# Designing a minibinder against a phosphoribosyltransferase domain-containing protein

The target is a phosphoribosyltransferase domain-containing protein from the Microgenomates group.

Target sequence: MVKYPMDTISFHKLSWQDVERDCIGLARTIPPDSIDTIVAISRGGLVFARILSDLLNKPISHITITSYDDLQKTKVPFIDETPSKMFRGESILIVDEICDTGKTFERAKSYFENFPLRKIFTATPYLKPHATFVPDFWVKKVEGWIVFPYELRETAEAIQKMTGDREKTVERLTAIGFEEWETEAVVK

Starting binder sequence: MKTRYEYLREALREALEEGDNLRFAYLILENVDSDEDREEILDILRELAETVPDAAEFVEAAIEEME

The predicted pose of the binder on its target:
Amino acid sequence: MVKYPMDTISFHKLSWQDVERDCIGLARTIPPDSIDTIVAISRGGLVFARILSDLLNKPISHITITSYDDLQKTKVPFIDETPSKMFRGESILIVDEICDTGKTFERAKSYFENFPLRKIFTATPYLKPHATFVPDFWVKKVEGWIVFPYELRETAEAIQKMTGDREKTVERLTAIGFEEWETEAVVK
Amino acid sequence: MKTRYEYLREALREALEEGDNLRFAYLILENVDSDEDREEILDILRELAETVPDAAEFVEAAIEEME
């Protein structure tokens, strides 16, 4: 059997229980008295930030940052929406689901450095080994493609754009660990 | 001035020539955003199957995945 190129990529499909367990691990690394408010990087950071908000008993806000490709195929973080409060005298914790290059964390941190804050902290459960920016708090380094339980459609769409074929897409998703009810929900 | 697809073709060739199969796979997955992208990449792969003969079997497997 000829090995297909997609077989070289390690996909790691996370359950909701995996997310909960790793978020508890992340919370244990964070001194609770060091943080006044959690700021989620929307959308990716919303789930982990919500769980941390409960575990640390801290209020939550968000900043929306999306990525656009420029002509050189360079990912550029862009701020679409900002919090309405000033966080005067507060220490904030910026949370995202993963730190790949670190550009998104750097953009968020740079935005808040102009505010009358006390301290800016950063946290993520998962860190890519080649990240040039390392958050203050993290749980584990990961290689490969993480499939978050709240991003099933996004993963299915990326694979389907490549294969151009529903049946090939379902076969690939099944090999990754998607169940039938999941593929029925997200494959076109 | 090189087009996006000309840069991609060179990157895919380099990955094949270096035996970097992981980079090759990521280049494809990250650069298909439309049916047009898929067809252009298929054309690139058909050329690479002929011009990088040591990798021809692997490149033809990629074509099979994408057709």

All structures and binding outcomes here are computed predictions, not experimental measurements.

## 1. Tyr26Val and Glu65Trp

The binder mutations Tyr26Val and Glu65Trp are strongly disfavored by the calculation relative to the starting design, our initial reference. In the reference, Tyr26 on helix 2 lies against target Ile9 and Trp145. Glu65 on helix 4 touches target Tyr4, Met6 and Met162, hydrogen-bonds to the Met6 backbone and forms a salt bridge with Arg172. Valine offers less surface and tryptophan has no negative charge, but the candidate cannot be placed reliably, so these explanations are inferences.

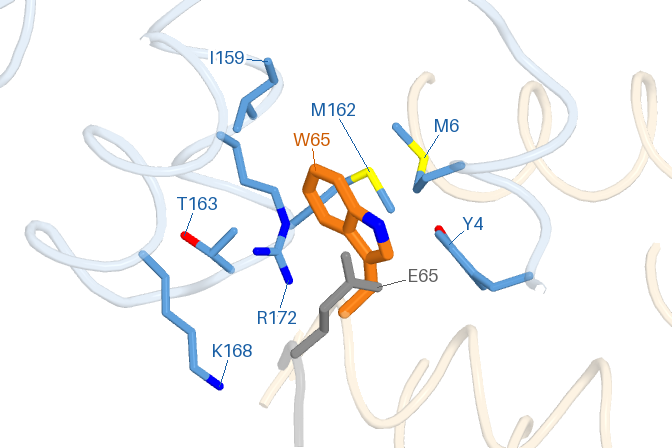
Glu65Trp near target Met6, Met162 and Arg172, with the old side chain gray, the new one orange and target residues blue. Each close-up shows one of several predicted models, with close polar atoms joined by dashes; the text follows the consensus of the predictions, so the two can differ.

## 2. Ala61Gly and Glu65Ile

With Ala61Gly and Glu65Ile, predicted binding is far worse, and no dependable pose emerges. Glycine removes the helix 4 methyl group that touches target Tyr4 and tends to destabilize helices. Isoleucine cannot make the polar bonds of the Glu65 side chain. Either could contribute.

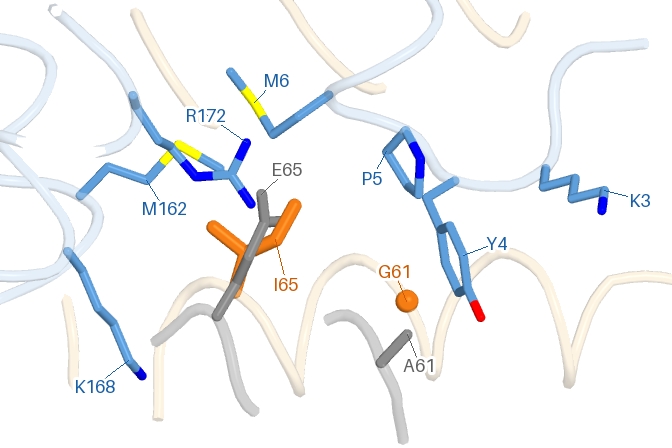
Glu65Ile and Ala61Gly near target Tyr4, Pro5, Met6 and Arg172.

## 3. Phe58Trp and Glu65Tyr

The candidate carrying Phe58Trp and Glu65Tyr is predicted to bind worse. Phe58, on helix 4, rests on target Pro5, where tryptophan may be too bulky. Tyrosine can hydrogen-bond but cannot replace the salt bridge to target Arg172. The pose is too uncertain to check either idea.

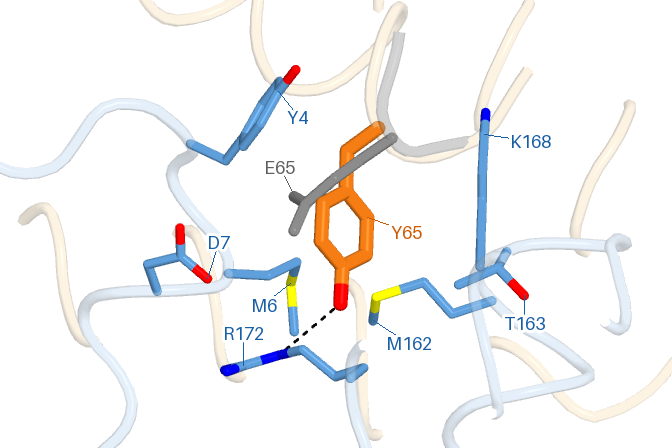
Glu65Tyr near target Tyr4, Met6 and Arg172.

## 4. Arg38Glu, Ala61Lys and Glu67Lys

Together, Arg38Glu, Ala61Lys and Glu67Lys are heavily disfavored. In the reference, Arg38 on helix 3 meets target Gly164, Ala61 meets Tyr4, and the terminal Glu67 has a backbone hydrogen bond with Lys168. The new lysines might crowd Tyr4 or repel Lys168, but with several charge changes and no trustworthy pose, the cause stays open.

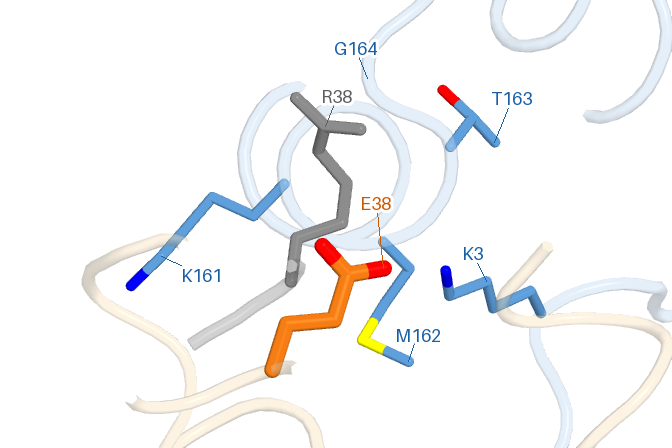
Arg38Glu near target Lys161, Met162 and Gly164.

## 5. Tyr26Phe, Glu57Val and Ala61Ser

Predicted binding worsens with Tyr26Phe, Glu57Val and Ala61Ser, and the placement is again unreliable. Phenylalanine retains the ring that faces target Ile9 and Trp145, serine adds polarity beside target Tyr4, and Glu57 on helix 4 has no lasting target contact to lose. Their effects cannot be separated.

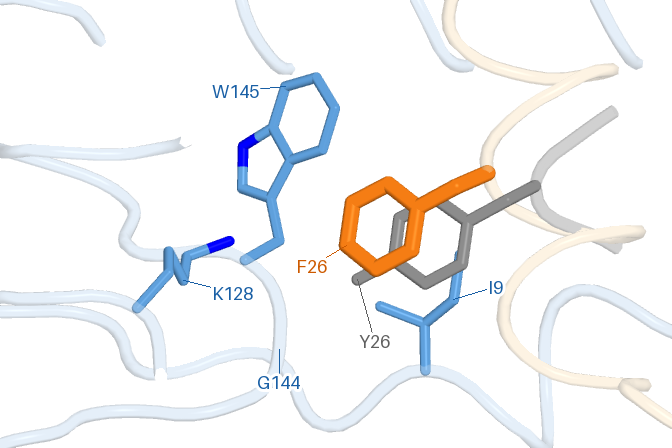
Tyr26Phe near target Ile9, Lys128 and Trp145.

## 6. Glu65Lys

Glu65Lys alone is predicted to bind far worse and yields no credible pose. Lysine would bring a positive charge toward target Arg172 and cannot accept a hydrogen bond from the Met6 backbone. This suggests that the carboxylate anchors the binder, which fits the losses with tryptophan, isoleucine and tyrosine here.

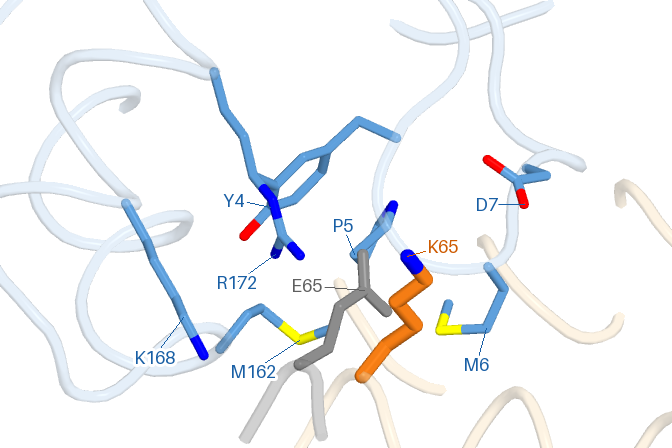
Glu65Lys near target Met6, Met162 and Arg172.

## 7. Tyr26Phe and Phe58Val

The calculation disfavors Tyr26Phe paired with Phe58Val. Binder position 26 loses only a hydroxyl, whereas position 58 loses the whole ring covering target Pro5. Poorer packing on the proline is plausible, though no firm pose confirms it.

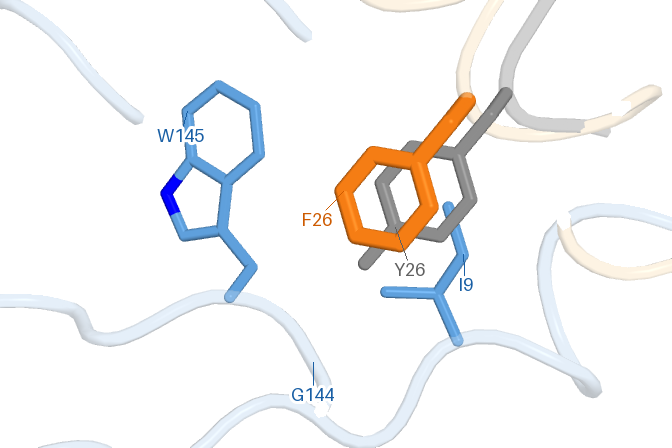
Tyr26Phe near target Ile9, Gly144 and Trp145.

## 8. Leu22Tyr and Leu29Phe

Leu22Tyr with Leu29Phe is predicted to bind worse, so the starting design remains the reference. Both sit on helix 2, where Leu22 contacts target Thr8 and Ile9, and Leu29 contacts Met6, Trp145 and Ala158. Adding both rings may crowd this face, but the pose is unresolved and neither can be singled out.

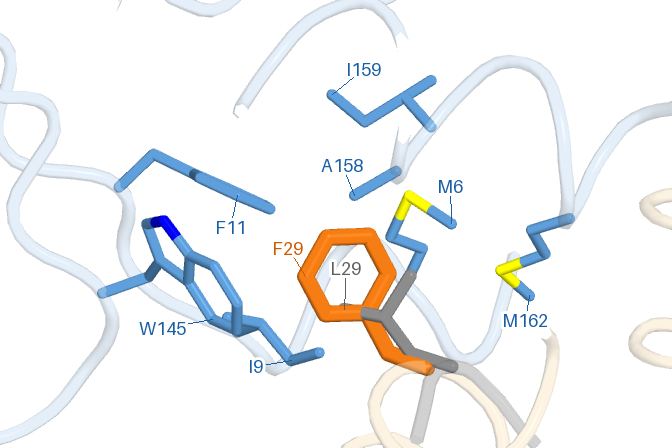
Leu29Phe near target Met6, Trp145 and Ala158.

## 9. Leu22Glu

Leu22Glu is favored by the calculation and becomes the reference. Where leucine sits against target Thr8 and Ile9, glutamate only grazes them, along with Ser10 and Gly144. Binder Asn21 gains a backbone hydrogen bond with target Thr8 and binder Leu29 reaches Met162, while binder Phe24 leaves Pro5. A polar residue may let helix 2 settle better, although its own light contacts do not explain the gain.

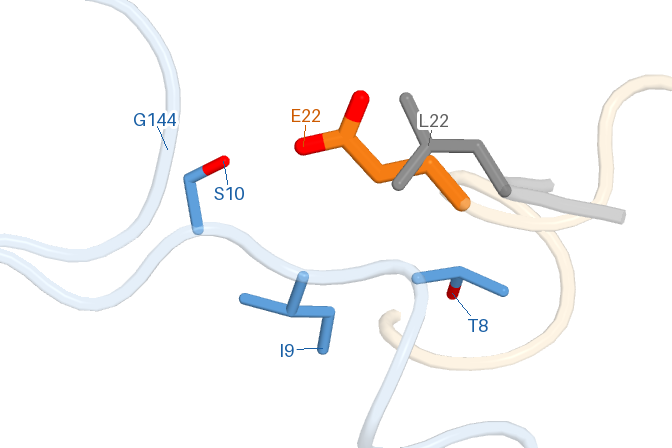
Leu22Glu near target Thr8, Ile9, Ser10 and Gly144.

## 10. Asn21Phe

Asn21Phe leaves predicted binding about the same, and the reference is unchanged. This helix 2 position stops packing against target Thr8 but keeps its backbone hydrogen bond to it. The main chain probably matters more here than the side chain.

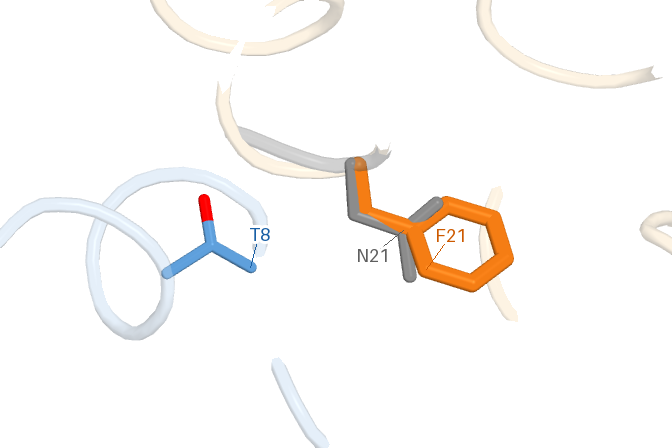
Asn21Phe beside target Thr8.

## 11. Ala25Met and Ala55Ser

Ala25Met and Ala55Ser give a candidate predicted to bind better, and both carry forward. On helix 2, alanine touches target Pro5 and Ile9; the longer, flexible methionine also reaches Met6. Position 55 on helix 4 has no persistent target contact before or after, so fuller nonpolar packing by methionine is the likelier cause, though it is not tested alone.

Nearby, binder Tyr26 trades hydrogen bonds to the backbone of target Gly144 and Trp145 for one to Lys128, and now leans on Gly144. Binder Leu29 exchanges target Met6 for Phe11.

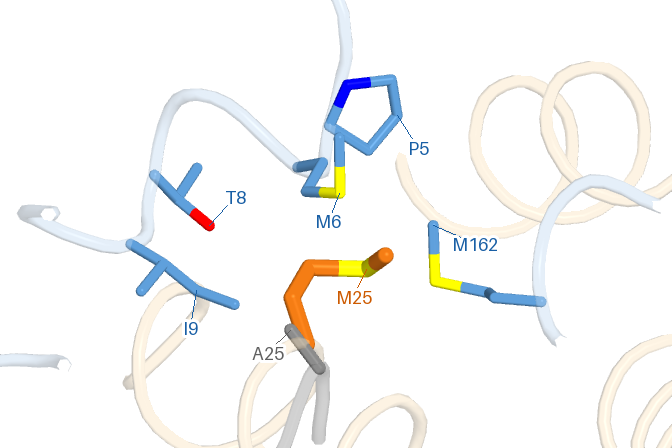
Ala25Met near target Pro5, Met6 and Ile9.

## 12. Glu22Arg and Met66Phe

Glu22Arg combined with Met66Phe is strongly disfavored. In the reference, Glu22 now rests against target Thr8 and Ile9, and Met66 on helix 4 against Met162. Arginine reverses a charge, and a rigid ring may fit against Met162 less well than methionine. Without a reliable pose, the cause is uncertain.

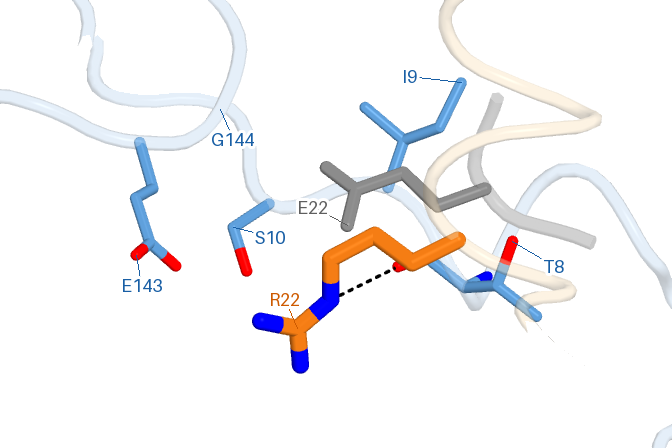
Glu22Arg near target Thr8, Ile9 and Glu143.

## 13. Tyr7Arg, Tyr26Phe and Glu30Lys

The calculation favors Tyr7Arg, Tyr26Phe and Glu30Lys together, making this the reference. On helix 1, position 7 moves from target Gln72 and Lys73 to Leu71, which binder Leu8 now also touches. Phe26 gives up the hydrogen bond to target Lys128 but stays against Ile9, Gly144 and Trp145. On helix 2, Lys30 removes a negative charge near target Asp100 and contacts Trp145. Binder Leu29 loses target Phe11.

Relief of repulsion may help, but the credit belongs to the set. Tyr26Phe also appears in two disfavored candidates, so its effect may depend on the accompanying mutations.

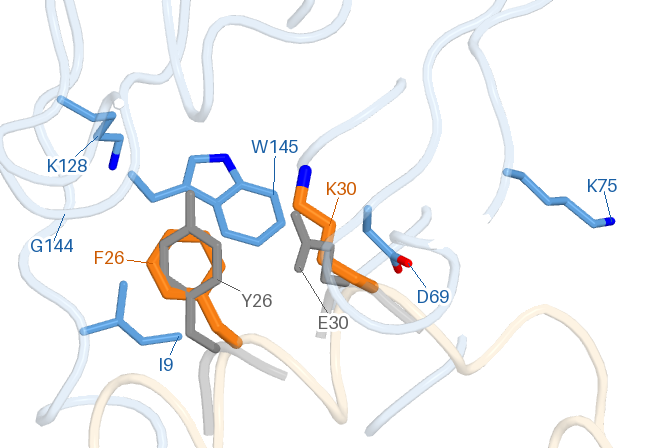
Tyr26Phe and Glu30Lys near target Ile9, Lys128, Gly144 and Trp145.

## 14. Tyr5Met and Leu29Phe

Predicted binding improves with Tyr5Met and Leu29Phe, and both join the reference. Position 5 on helix 1 has no stable target contact either way. Leu29 touches target Trp145, Ile159 and Met162; phenylalanine keeps these and adds Met6, Ile9 and Ala158, apparently filling this hydrophobic patch better. Meanwhile, binder Ile28 leaves target Met162, binder Lys30 leaves Trp145, and binder Asp33 loses a backbone hydrogen bond with Lys161.

The earlier loss with Leu29Phe may therefore reflect its partner Leu22Tyr, or the different surrounding sequence.

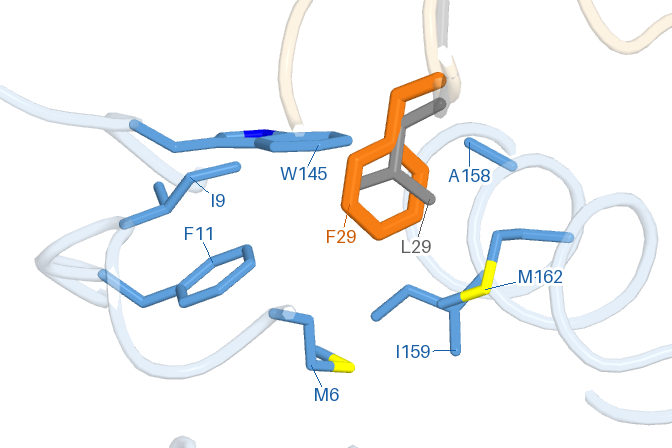
Leu29Phe among target Met6, Ile9, Trp145, Ala158, Ile159 and Met162.

## 15. Arg7Leu and Lys30Tyr

Arg7Leu plus Lys30Tyr is predicted to bind worse and is not kept. In the reference, Arg7 hydrogen-bonds to the backbone of target Leu71; leucine can only pack against Leu71 and Gln72. Lys30 brushes target Asp69 and Asp100, while tyrosine brushes just Asp100. Losing the hydrogen bond, or the positive charge near these acids, could explain the decline.

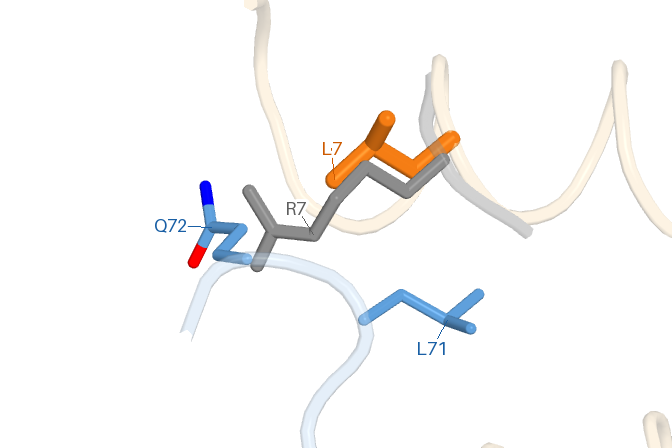
Arg7Leu beside target Leu71 and Gln72.

## 16. Phe29Leu and Glu65Ile

Phe29Leu and Glu65Ile are strongly disfavored. Leucine loses target Ile9 and Ala158. Isoleucine keeps contact with target Pro5 and a backbone hydrogen bond with Lys168, but loses the Arg172 salt bridge, the Met6 hydrogen bond and the packing around them. Binder Met25 also leaves target Met6, while binder Ile28 regains Met162. Because leucine at 29 serves in earlier references, losing Glu65 is probably the larger cost.

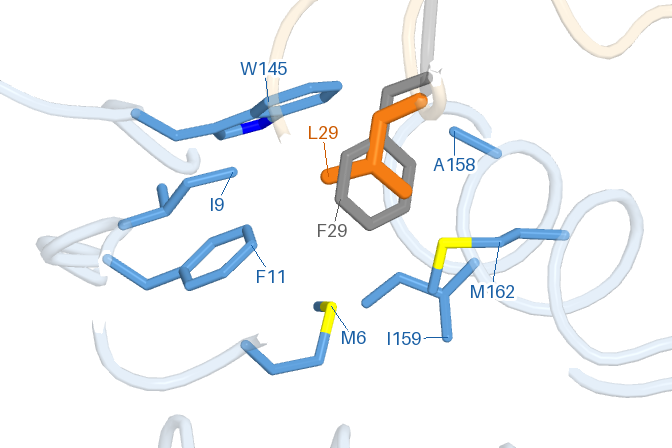
Phe29Leu among target Ile9, Trp145, Ala158 and Met162.

## What the predictions favor

Candidate 14 is the best design, with a confidently modelled interface and far better predicted binding than the start. It carries Tyr5Met, Tyr7Arg, Leu22Glu, Ala25Met, Tyr26Phe, Leu29Phe, Glu30Lys and Ala55Ser.

Final binder sequence: MKTRMERLREALREALEEGDNERFMFLIFKNVDSDEDREEILDILRELAETVPDSAEFVEAAIEEME

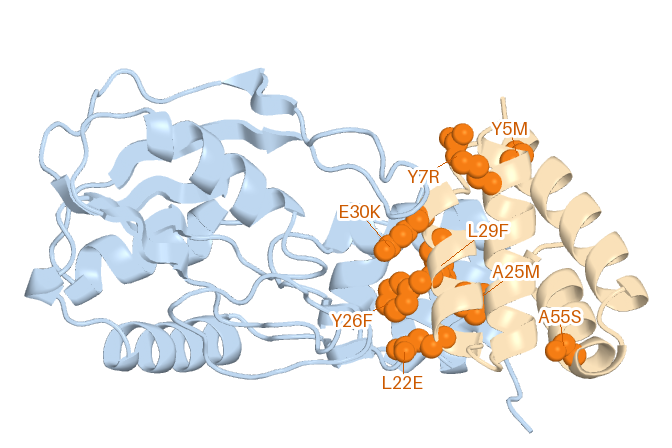
The final complex, with the target pale blue, the binder pale orange and side chains that differ from the start as orange spheres.

The predictions favor a hydrophobic face on binder helix 2, with Met25, Phe26 and Phe29 covering target Pro5, Met6, Ile9, Trp145 and Met162. On helix 4, they favor keeping Phe58 and the small Ala61 against target Pro5, and Met66 against Met162, although these positions are only changed in combinations.

Above all, they favor glutamate at binder position 65, bonded to target Arg172 and the Met6 backbone. Around the edge, the favored design has glutamate at 22, a hydrogen-bond donor at 7 for the target Leu71 backbone, and lysine at 30 near target Asp100.

The clearest thing to avoid is replacing Glu65, since every candidate that does so is disfavored. More tentatively, the predictions argue against tyrosine or arginine at 22, valine at 26 and the reversal of charge at Arg38 or Glu67.